Side-chain changes in a minibinder against a sigma-70 region 2 protein

The target is an RNA polymerase sigma-70 region 2 domain-containing protein from Planctomycetota: MGQDQRTLDFLGLFVRHQQEIYAYILTLVPHVNDADDLFQDGMTVMWRKFDQFKPGTNFAAWGIQVIRYLILDYRRNLARSKRVLMEDSLFEALMDRIPTIQDELVARIEALRKCQARLDDRAKRILKMRYEHNTAIEEIASYLKVSRRHVYHILGQINAVLLRCMRRTLAEGSRPI

The starting design is a minibinder of 65 residues: EEEEEEEEEEEEEEDNQYNVIFIKPIIEEFEKFLAKATSENDKEALKTAIGNMQKRLAKYDGFFF

Backbone model:
């Protein structure tokens, strides 16, 4: 029971922050297959070390600290095979700079979450099917009793609502007070 | 009969919305590093990384979230 709760807590945080972690890896590991492997290894290591994460602190920042060690080990292996292209000074500068850029994106993520919460229940279910459950478009069409083309139209309408809401939300947050 | 593009399309479905939000600003930062780079190895590495990230954005460009 406690381990099931620990797993649910971790997955909730990971799903919420995985895009920041993945983007960090992609910028430092240009081969997509290697980046995907490091991302999966990173999730495993973060899960194993989850007890070290202090609740209420920045999960993405903590996860990136875990990932940095995996990326440095990956680079060390490339250096042994003489496949390293990027100089150490540039690599270290990118490792430090990217998290600061990602901090600027926090407002966009918060706006997206607020705007998703305002969607009606039908729209929320469609987004859940599409992005959380990876439901095929044909299955979504069957569930809604519409054509595939109509599903894409519905998703487009949802995106338009979210984009408008996010732009409004971000404009309010950027006003000086 | 299975093409590599089909596998990439399935992977693309999971990445679209959040990768656009996070990857595009990082491409812009890499472009700033590229403008300052003096090493040919660094220039090549940066150009490769930018190109790979742009390919992922192009595949998801029709569905923004």
């Amino acid at each position: 029971m406690g381990q099931d709760q620990r797993t649910l807590d971790f997955l909730g945080l990971f799903v919420r922050h995985q895009q920041e972690i993945y983007a960090y890896i992609l910028t430092l590991v240009p081969h997509v297959n290697d980046a995907d492997d490091l991302f999966q290894d990173g999730m495993t290591v973060m899960w194993r070390k989850f007890d070290q994460f202090k609740p209420g602190t920045n999960f993405a920042a903590w996860g990136i600290q875990v990932i940095r060690y995996l990326i440095l080990d990956y680079r060390r292996n490339l250096a042994r095979s003489k496949r390293v292209l990027m100089e150490d000074s540039l690599f270290e500068a990118l490792m430090d700079r990217i998290p600061t850029i990602q901090d600027e994106l926090v407002a966009r993520i918060e706006a997206l979450r607020k705007c998703q919460a305002r969607l009606d229940d039908r729209a929320k279910r469609i987004l859940k099917m599409r992005y959380e459950h990876n439901t095929a478009i044909e299955e979504i069409a069957s569930y809604l009793k519409v054509s595939r083309r109509h599903v894409y139209h519905i998703l487009g309408q949802i995106n338009a609502v979210l984009l408008r809401c996010m732009r409004r939300t971000l404009a309010e947050g950027s006003r000086p007070i | 009969e299975e093409e590599e593009e089909e596998e990439e399309e399935e992977e693309e479905e999971e990445d679209n919305q959040y990768n656009v939000i996070f990857i595009k600003p990082i491409i812009e930062e890499f472009e700033k590093f590229l403008a300052k780079a003096t090493s040919e190895n660094d220039k090549e590495a940066l150009k490769t990384a930018i190109g790979n990230m742009q390919k992922r954005l192009a595949k998801y460009d029709g569905f923004f979230f």

The site on the target is mostly helical. One stretch runs from Arg16 and Glu20 past Ala23, Leu26 and Thr27 to a loop at Pro30. Another begins with the loop from Val84 to Glu87 and continues through the hydrophobic Leu90, Leu94, Ile98, Ile101, Leu105 and Ile109. All structures and binding effects here come from computation, not from measurement.

The first mutant, E40K, reverses a charge in the binder's second helix, and its predicted effect is neutral. Neither it nor the starting design can be placed reliably on the target, so there are no contacts to compare. The start remains the running best.

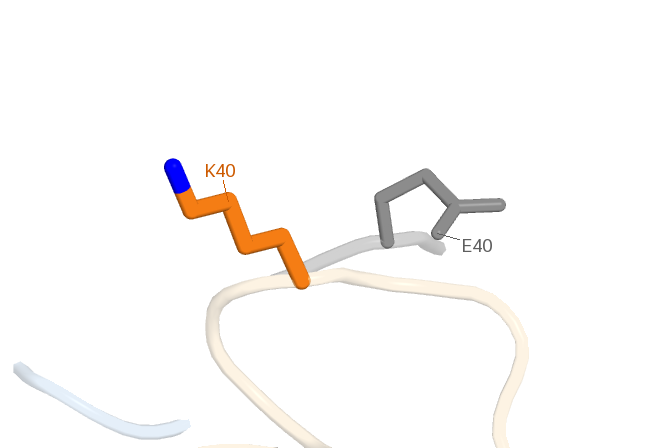
E40K, with the old side chain in gray and the new in orange; target residues, blue in these close-ups, are too distant to be drawn here. Each close-up shows one of several predicted models, with close polar atoms joined by dashes; the text goes by what most predictions agree on, which may be fewer bonds.

E29R, a charge reversal in the first helix, has a negative predicted effect. The binder's placement is uncertain with either side chain, which leaves the decline unexplained.

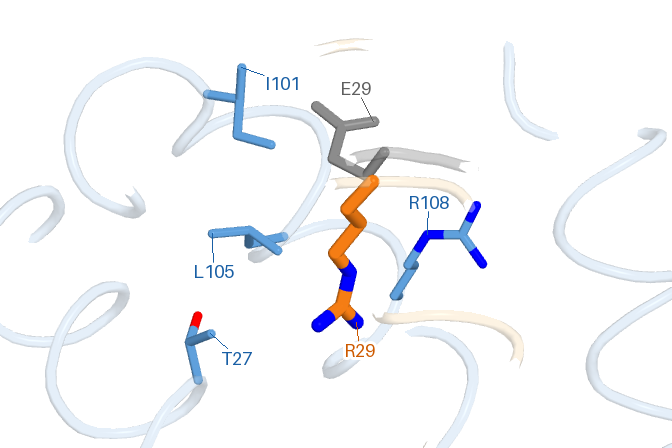
E29R near target Thr27, Ile101, Leu105 and Arg108, with the old binder laid onto the new pose.

For E13Q, N19W, N41W and R56W together, the predicted effect is also negative. Tryptophan offers a broad surface to bury, but adding three still yields no well-defined complex.

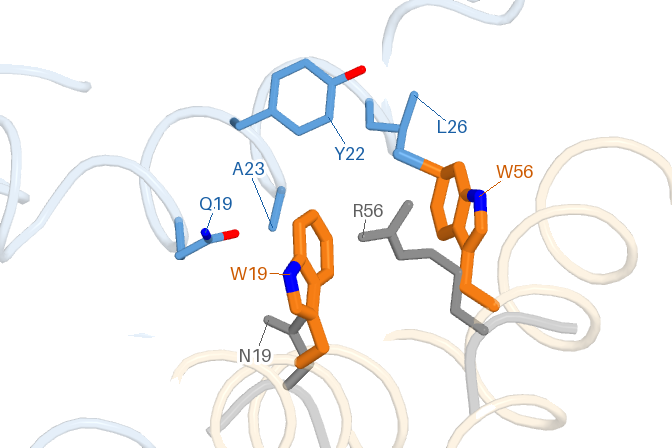
R56W and N19W beside target Gln19, Tyr22, Ala23 and Leu26, with the old binder superposed on the new pose.

The combination of Y18R, I21A, E28S and A45F comes out negative in the prediction. With the binding mode unresolved, no single change can be blamed.

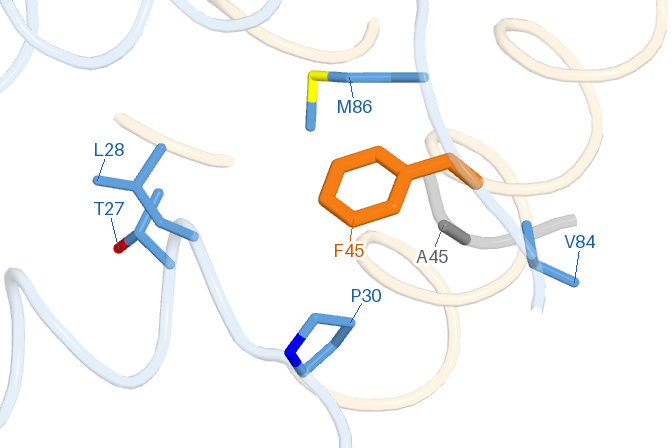
A45F among target Thr27, Pro30, Val84 and Met86, with the old binder overlaid on the new pose.

L46F in the second helix and F65W at the binder's C terminus give a negative predicted effect. The larger side chains leave the placement uncertain, and the starting design stays.

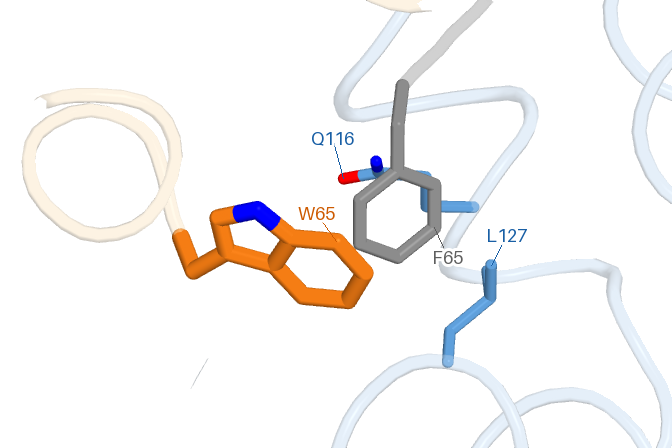
F65W near target Gln116 and Leu127, with the old binder laid onto the new pose.

Next come N19S, I21A, P25A and A45Q, whose predicted effect is positive, making this mutant the running best. The binder now has a definite place on the target. In its first helix, Ser19 rests against target Gln19, Ala21 meets target Leu105, and Ala25 grazes target Ile101. In its second, Gln45 hydrogen-bonds to the backbone of target Val84 and lies against target Met86. Removing a proline may regularize the first helix, and glutamine may suit the exposed target loop, but the credit cannot be divided among the four changes.

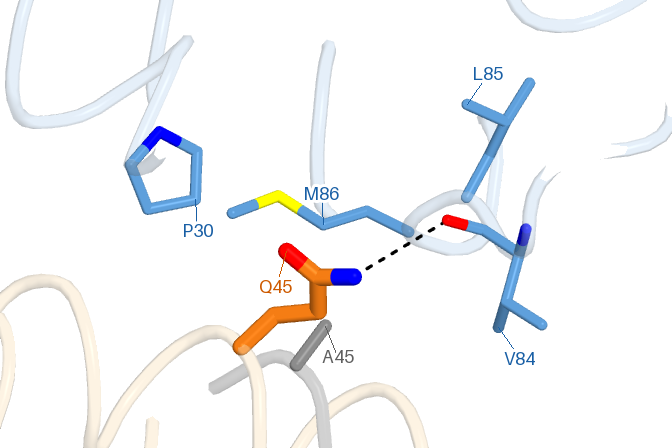
A45Q beside target Pro30, Val84, Leu85 and Met86.

Y18R on its own has a positive predicted effect and is carried forward. The tyrosine, in the first helix, touched only target Ile109. Arginine keeps that contact, forms a salt bridge with target Glu20 and hydrogen-bonds to the backbone of target Arg16. These gains apparently outweigh the like charge of Arg16 nearby. The same change was part of an earlier losing mutant, so its value may depend on the surrounding sequence, or its companions may have masked it.

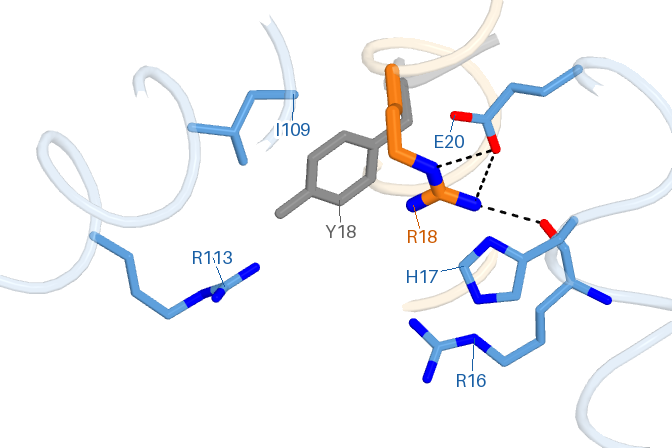
Y18R with target Arg16, His17, Glu20, Ile109 and Arg113.

With A25L the predicted effect is neutral, and alanine stays. Leucine reaches from the first helix to target Ile101 and Leu105, where alanine only brushed Ile101, yet the extra hydrophobic contact brings no evident benefit.

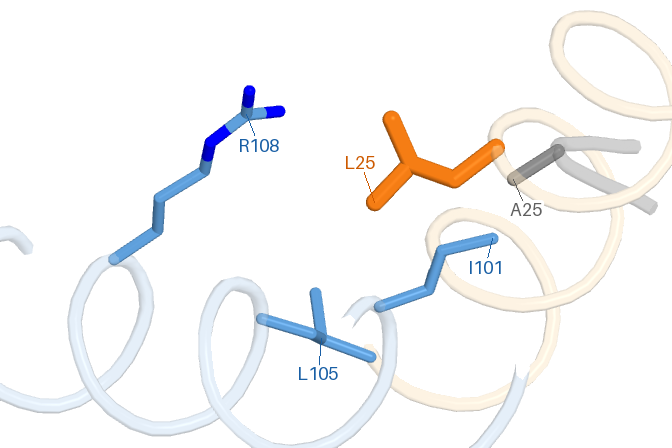
A25L facing target Ile101, Leu105 and Arg108.

Pairing F30L with N41D has a strongly positive predicted effect, and both join the running best. In the first helix, Leu30 keeps the phenylalanine's contacts with target Thr27 and Leu94 but gives up Ile98, which binder Ile26 now meets. In the second, Asp41 stays against target Val84 without the asparagine's hydrogen bond to the backbone of target Leu85. Binder Ser39 gains a hydrogen bond to target Glu87, while binder Gln45 trades its hydrogen bond to target Val84 for packing. The smaller leucine may let the helices settle more comfortably, though neither change is tested alone.

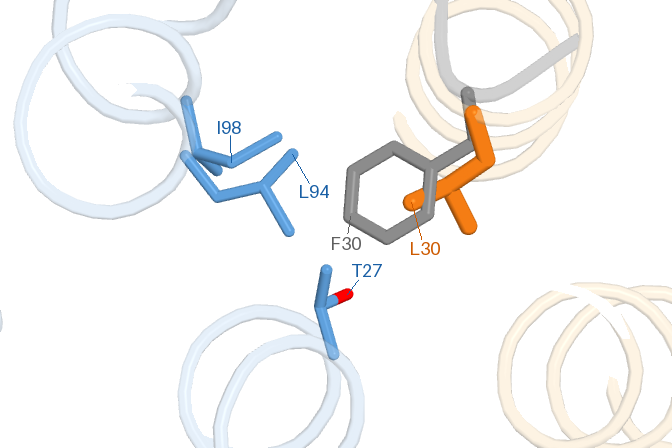
F30L against target Thr27, Leu94 and Ile98.

E40K with Y60I is neutral in its predicted effect and is not kept. Binder position 40 makes no lasting target contact with either charge. In the binder's terminal loop, Ile60 sits against target Gln19, which the tyrosine hardly reached, but the salt bridge from binder Glu14 to target Arg113 is lost.

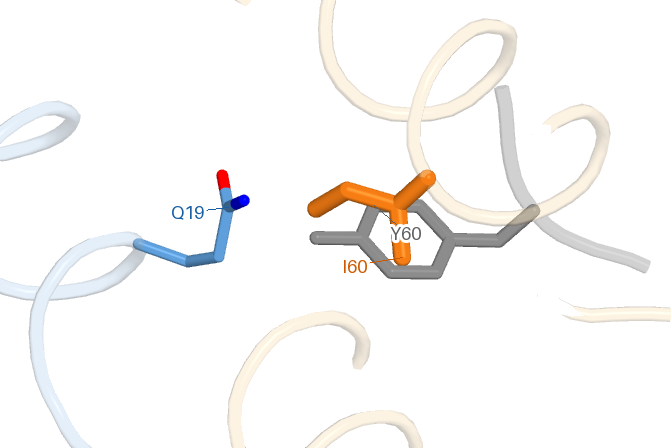
Y60I beside target Gln19, with the old binder superposed on the new pose.

For Q45F, K47E, A49H and R56F, all in the second helix, the predicted effect is strongly negative. Phe45 adds contact with target Leu85, and position 47 stays clear of the target. Where Ala49 only skimmed the surface, His49 presses on target Thr27 through Pro30 and Met86 and bonds to the target backbone. Phe56 covers more of the target but loses the arginine's hydrogen bond to target Gln19. Elsewhere, binder Glu14, Leu30 and Ser39 lose their links to target Arg113, Thr27 and Glu87, respectively. The added bulk may gain local contacts by levering the rest of the binder out of place.

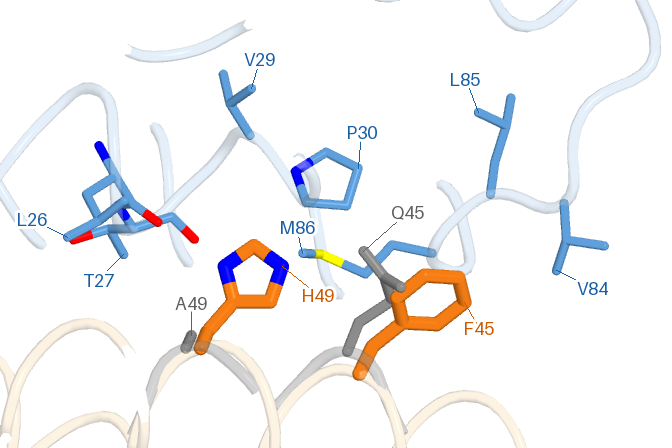
A49H and Q45F among target Leu26, Thr27, Pro30, Val84, Leu85 and Met86.

D42Y and Q45L together have a strongly negative predicted effect. In the running best, Asp42 hydrogen-bonds to the backbone of target Glu87, despite their like charges, and touches target Leu90, while Gln45 lies on target Val84 and Met86. The mutant no longer docks reliably, perhaps because the target loop needs the short polar aspartate, although the leucine could contribute.

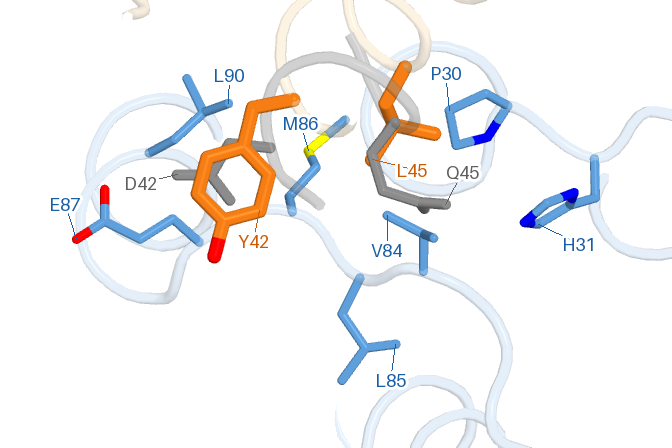
Q45L and D42Y near target Pro30, Val84, Met86, Glu87 and Leu90.

The mutant carrying V20A, A49V, M53L and F65Q is predicted to be neutral, so the running best stands. Val49 makes fuller contact than alanine with target Thr27 and Pro30 and reaches Met86. Leu53 covers target Ala23 and Leu26 as methionine did, and binder Asn52 shifts its packing from target Leu26 to Val32. Binder positions 20 and 65 remain off the interface. Modest aliphatic swaps seem tolerated on this face of the second helix.

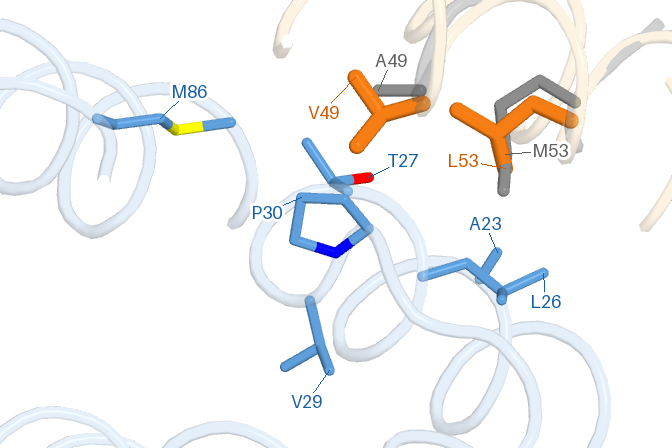
A49V and M53L with target Ala23, Leu26, Thr27, Pro30 and Met86.

R18Q, F22Y, Q45I and F65L have a negative predicted effect. Gln18 retains target Ile109 but loses the salt bridge to Glu20 and the backbone bond to Arg16. Binder Tyr22 lacks the phenylalanine's contact with target Ile98, Ile45 adds target Leu85, and Leu65 makes no stable contact. Binder Asp15 also loses its salt bridge to target Arg16, and binder Ser39 its bond to target Glu87. Since arginine helped on its own, its removal plausibly explains part of the decline.

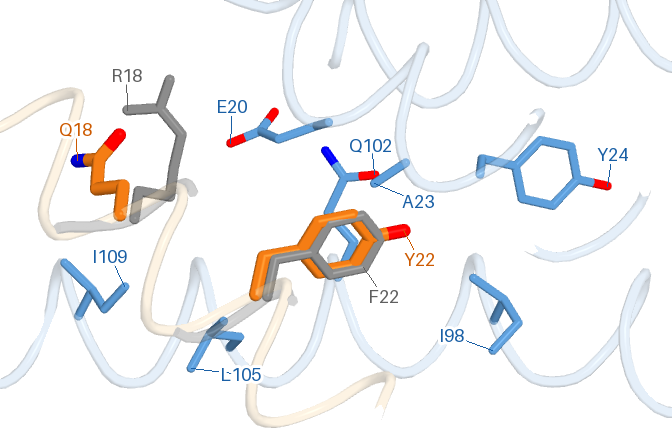
F22Y and R18Q among target Glu20, Ala23, Ile98, Gln102, Leu105 and Ile109.

With D15F, D41H, D42E and N52D, the predicted effect is strongly negative. The changes replace a salt-bridge partner of target Arg16, both binder aspartates facing the target's Val84 to Glu87 loop, and the asparagine bonded to the backbone of target Pro30. Aspartate cannot normally donate that hydrogen bond. The mutant has no dependable placement, however, so the contacts cannot say which loss matters most.

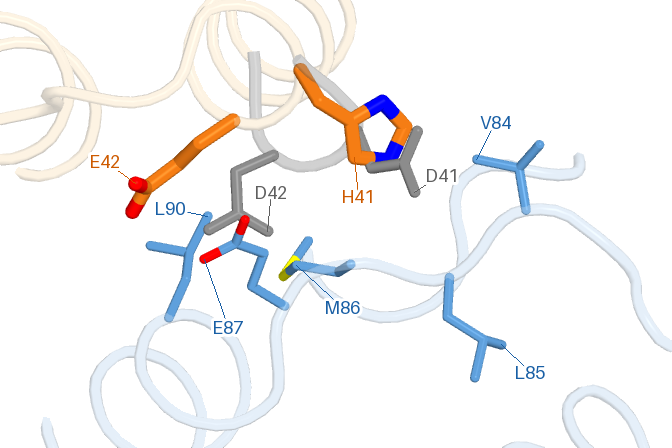
D42E and D41H beside target Val84, Leu85, Met86, Glu87 and Leu90.

T48Q, in the second helix, has a neutral predicted effect and is not retained. Both side chains lean on target Pro30, and the longer one finds no new partner.

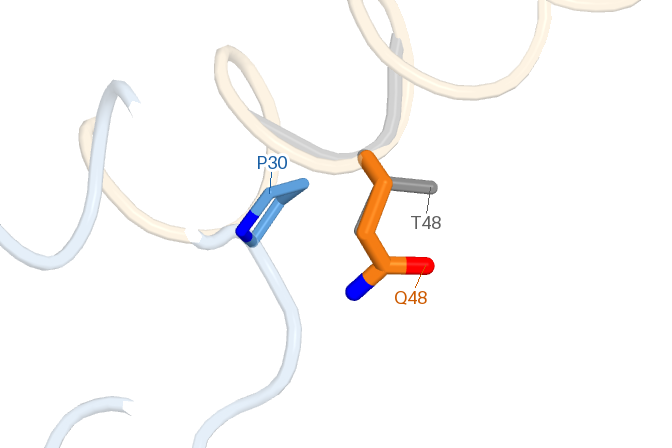
T48Q next to target Pro30.

The best design overall carries Y18R, N19S, I21A, P25A, F30L, N41D and A45Q, and is predicted to be far better than the start, with a confidently modelled interface: EEEEEEEEEEEEEEDNQRSVAFIKAIIEELEKFLAKATSEDDKEQLKTAIGNMQKRLAKYDGFFF

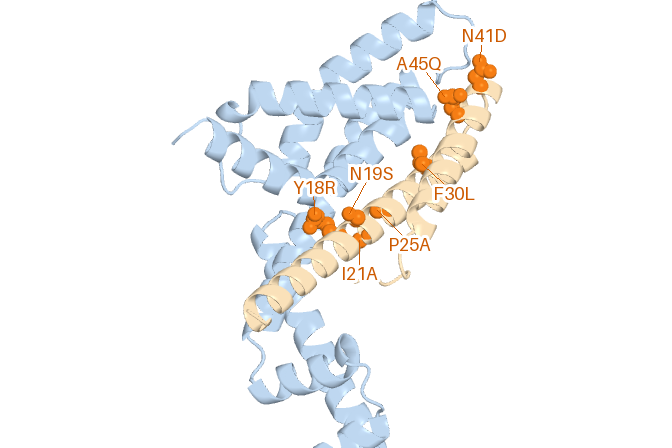
The final complex, with the target pale blue, the binder pale orange and side chains that differ from the start as orange spheres.

The predictions favor two helices with a hydrophobic middle and polar contacts at either end. On the binder's first helix, Phe22, Ile26, Leu30 and Phe33 cover the target's strip from Leu90 to Leu105, along with Ala23 and Thr27, and alanine suffices at binder positions 21 and 25. Arginine at 18, facing target Glu20, is the one improvement shown in isolation. Binder Glu11 and Asp15 pair with target Arg16, Glu14 with target Arg113, and Glu29 with target Arg97.

Against the target's Val84 to Glu87 loop, the favored binder residues are polar: Ser39, Asp41, Asp42 and Gln45. Farther along, binder Asn52 and Arg56 supply hydrogen bonds, position 49 takes alanine or valine, and 53 takes methionine or leucine. The predictions disfavor crowding the second helix with aromatic rings, replacing binder Arg18 or Asp42, and making position 45 large and hydrophobic, though each warning rests on grouped changes. Extra contact alone does not reliably improve predicted binding.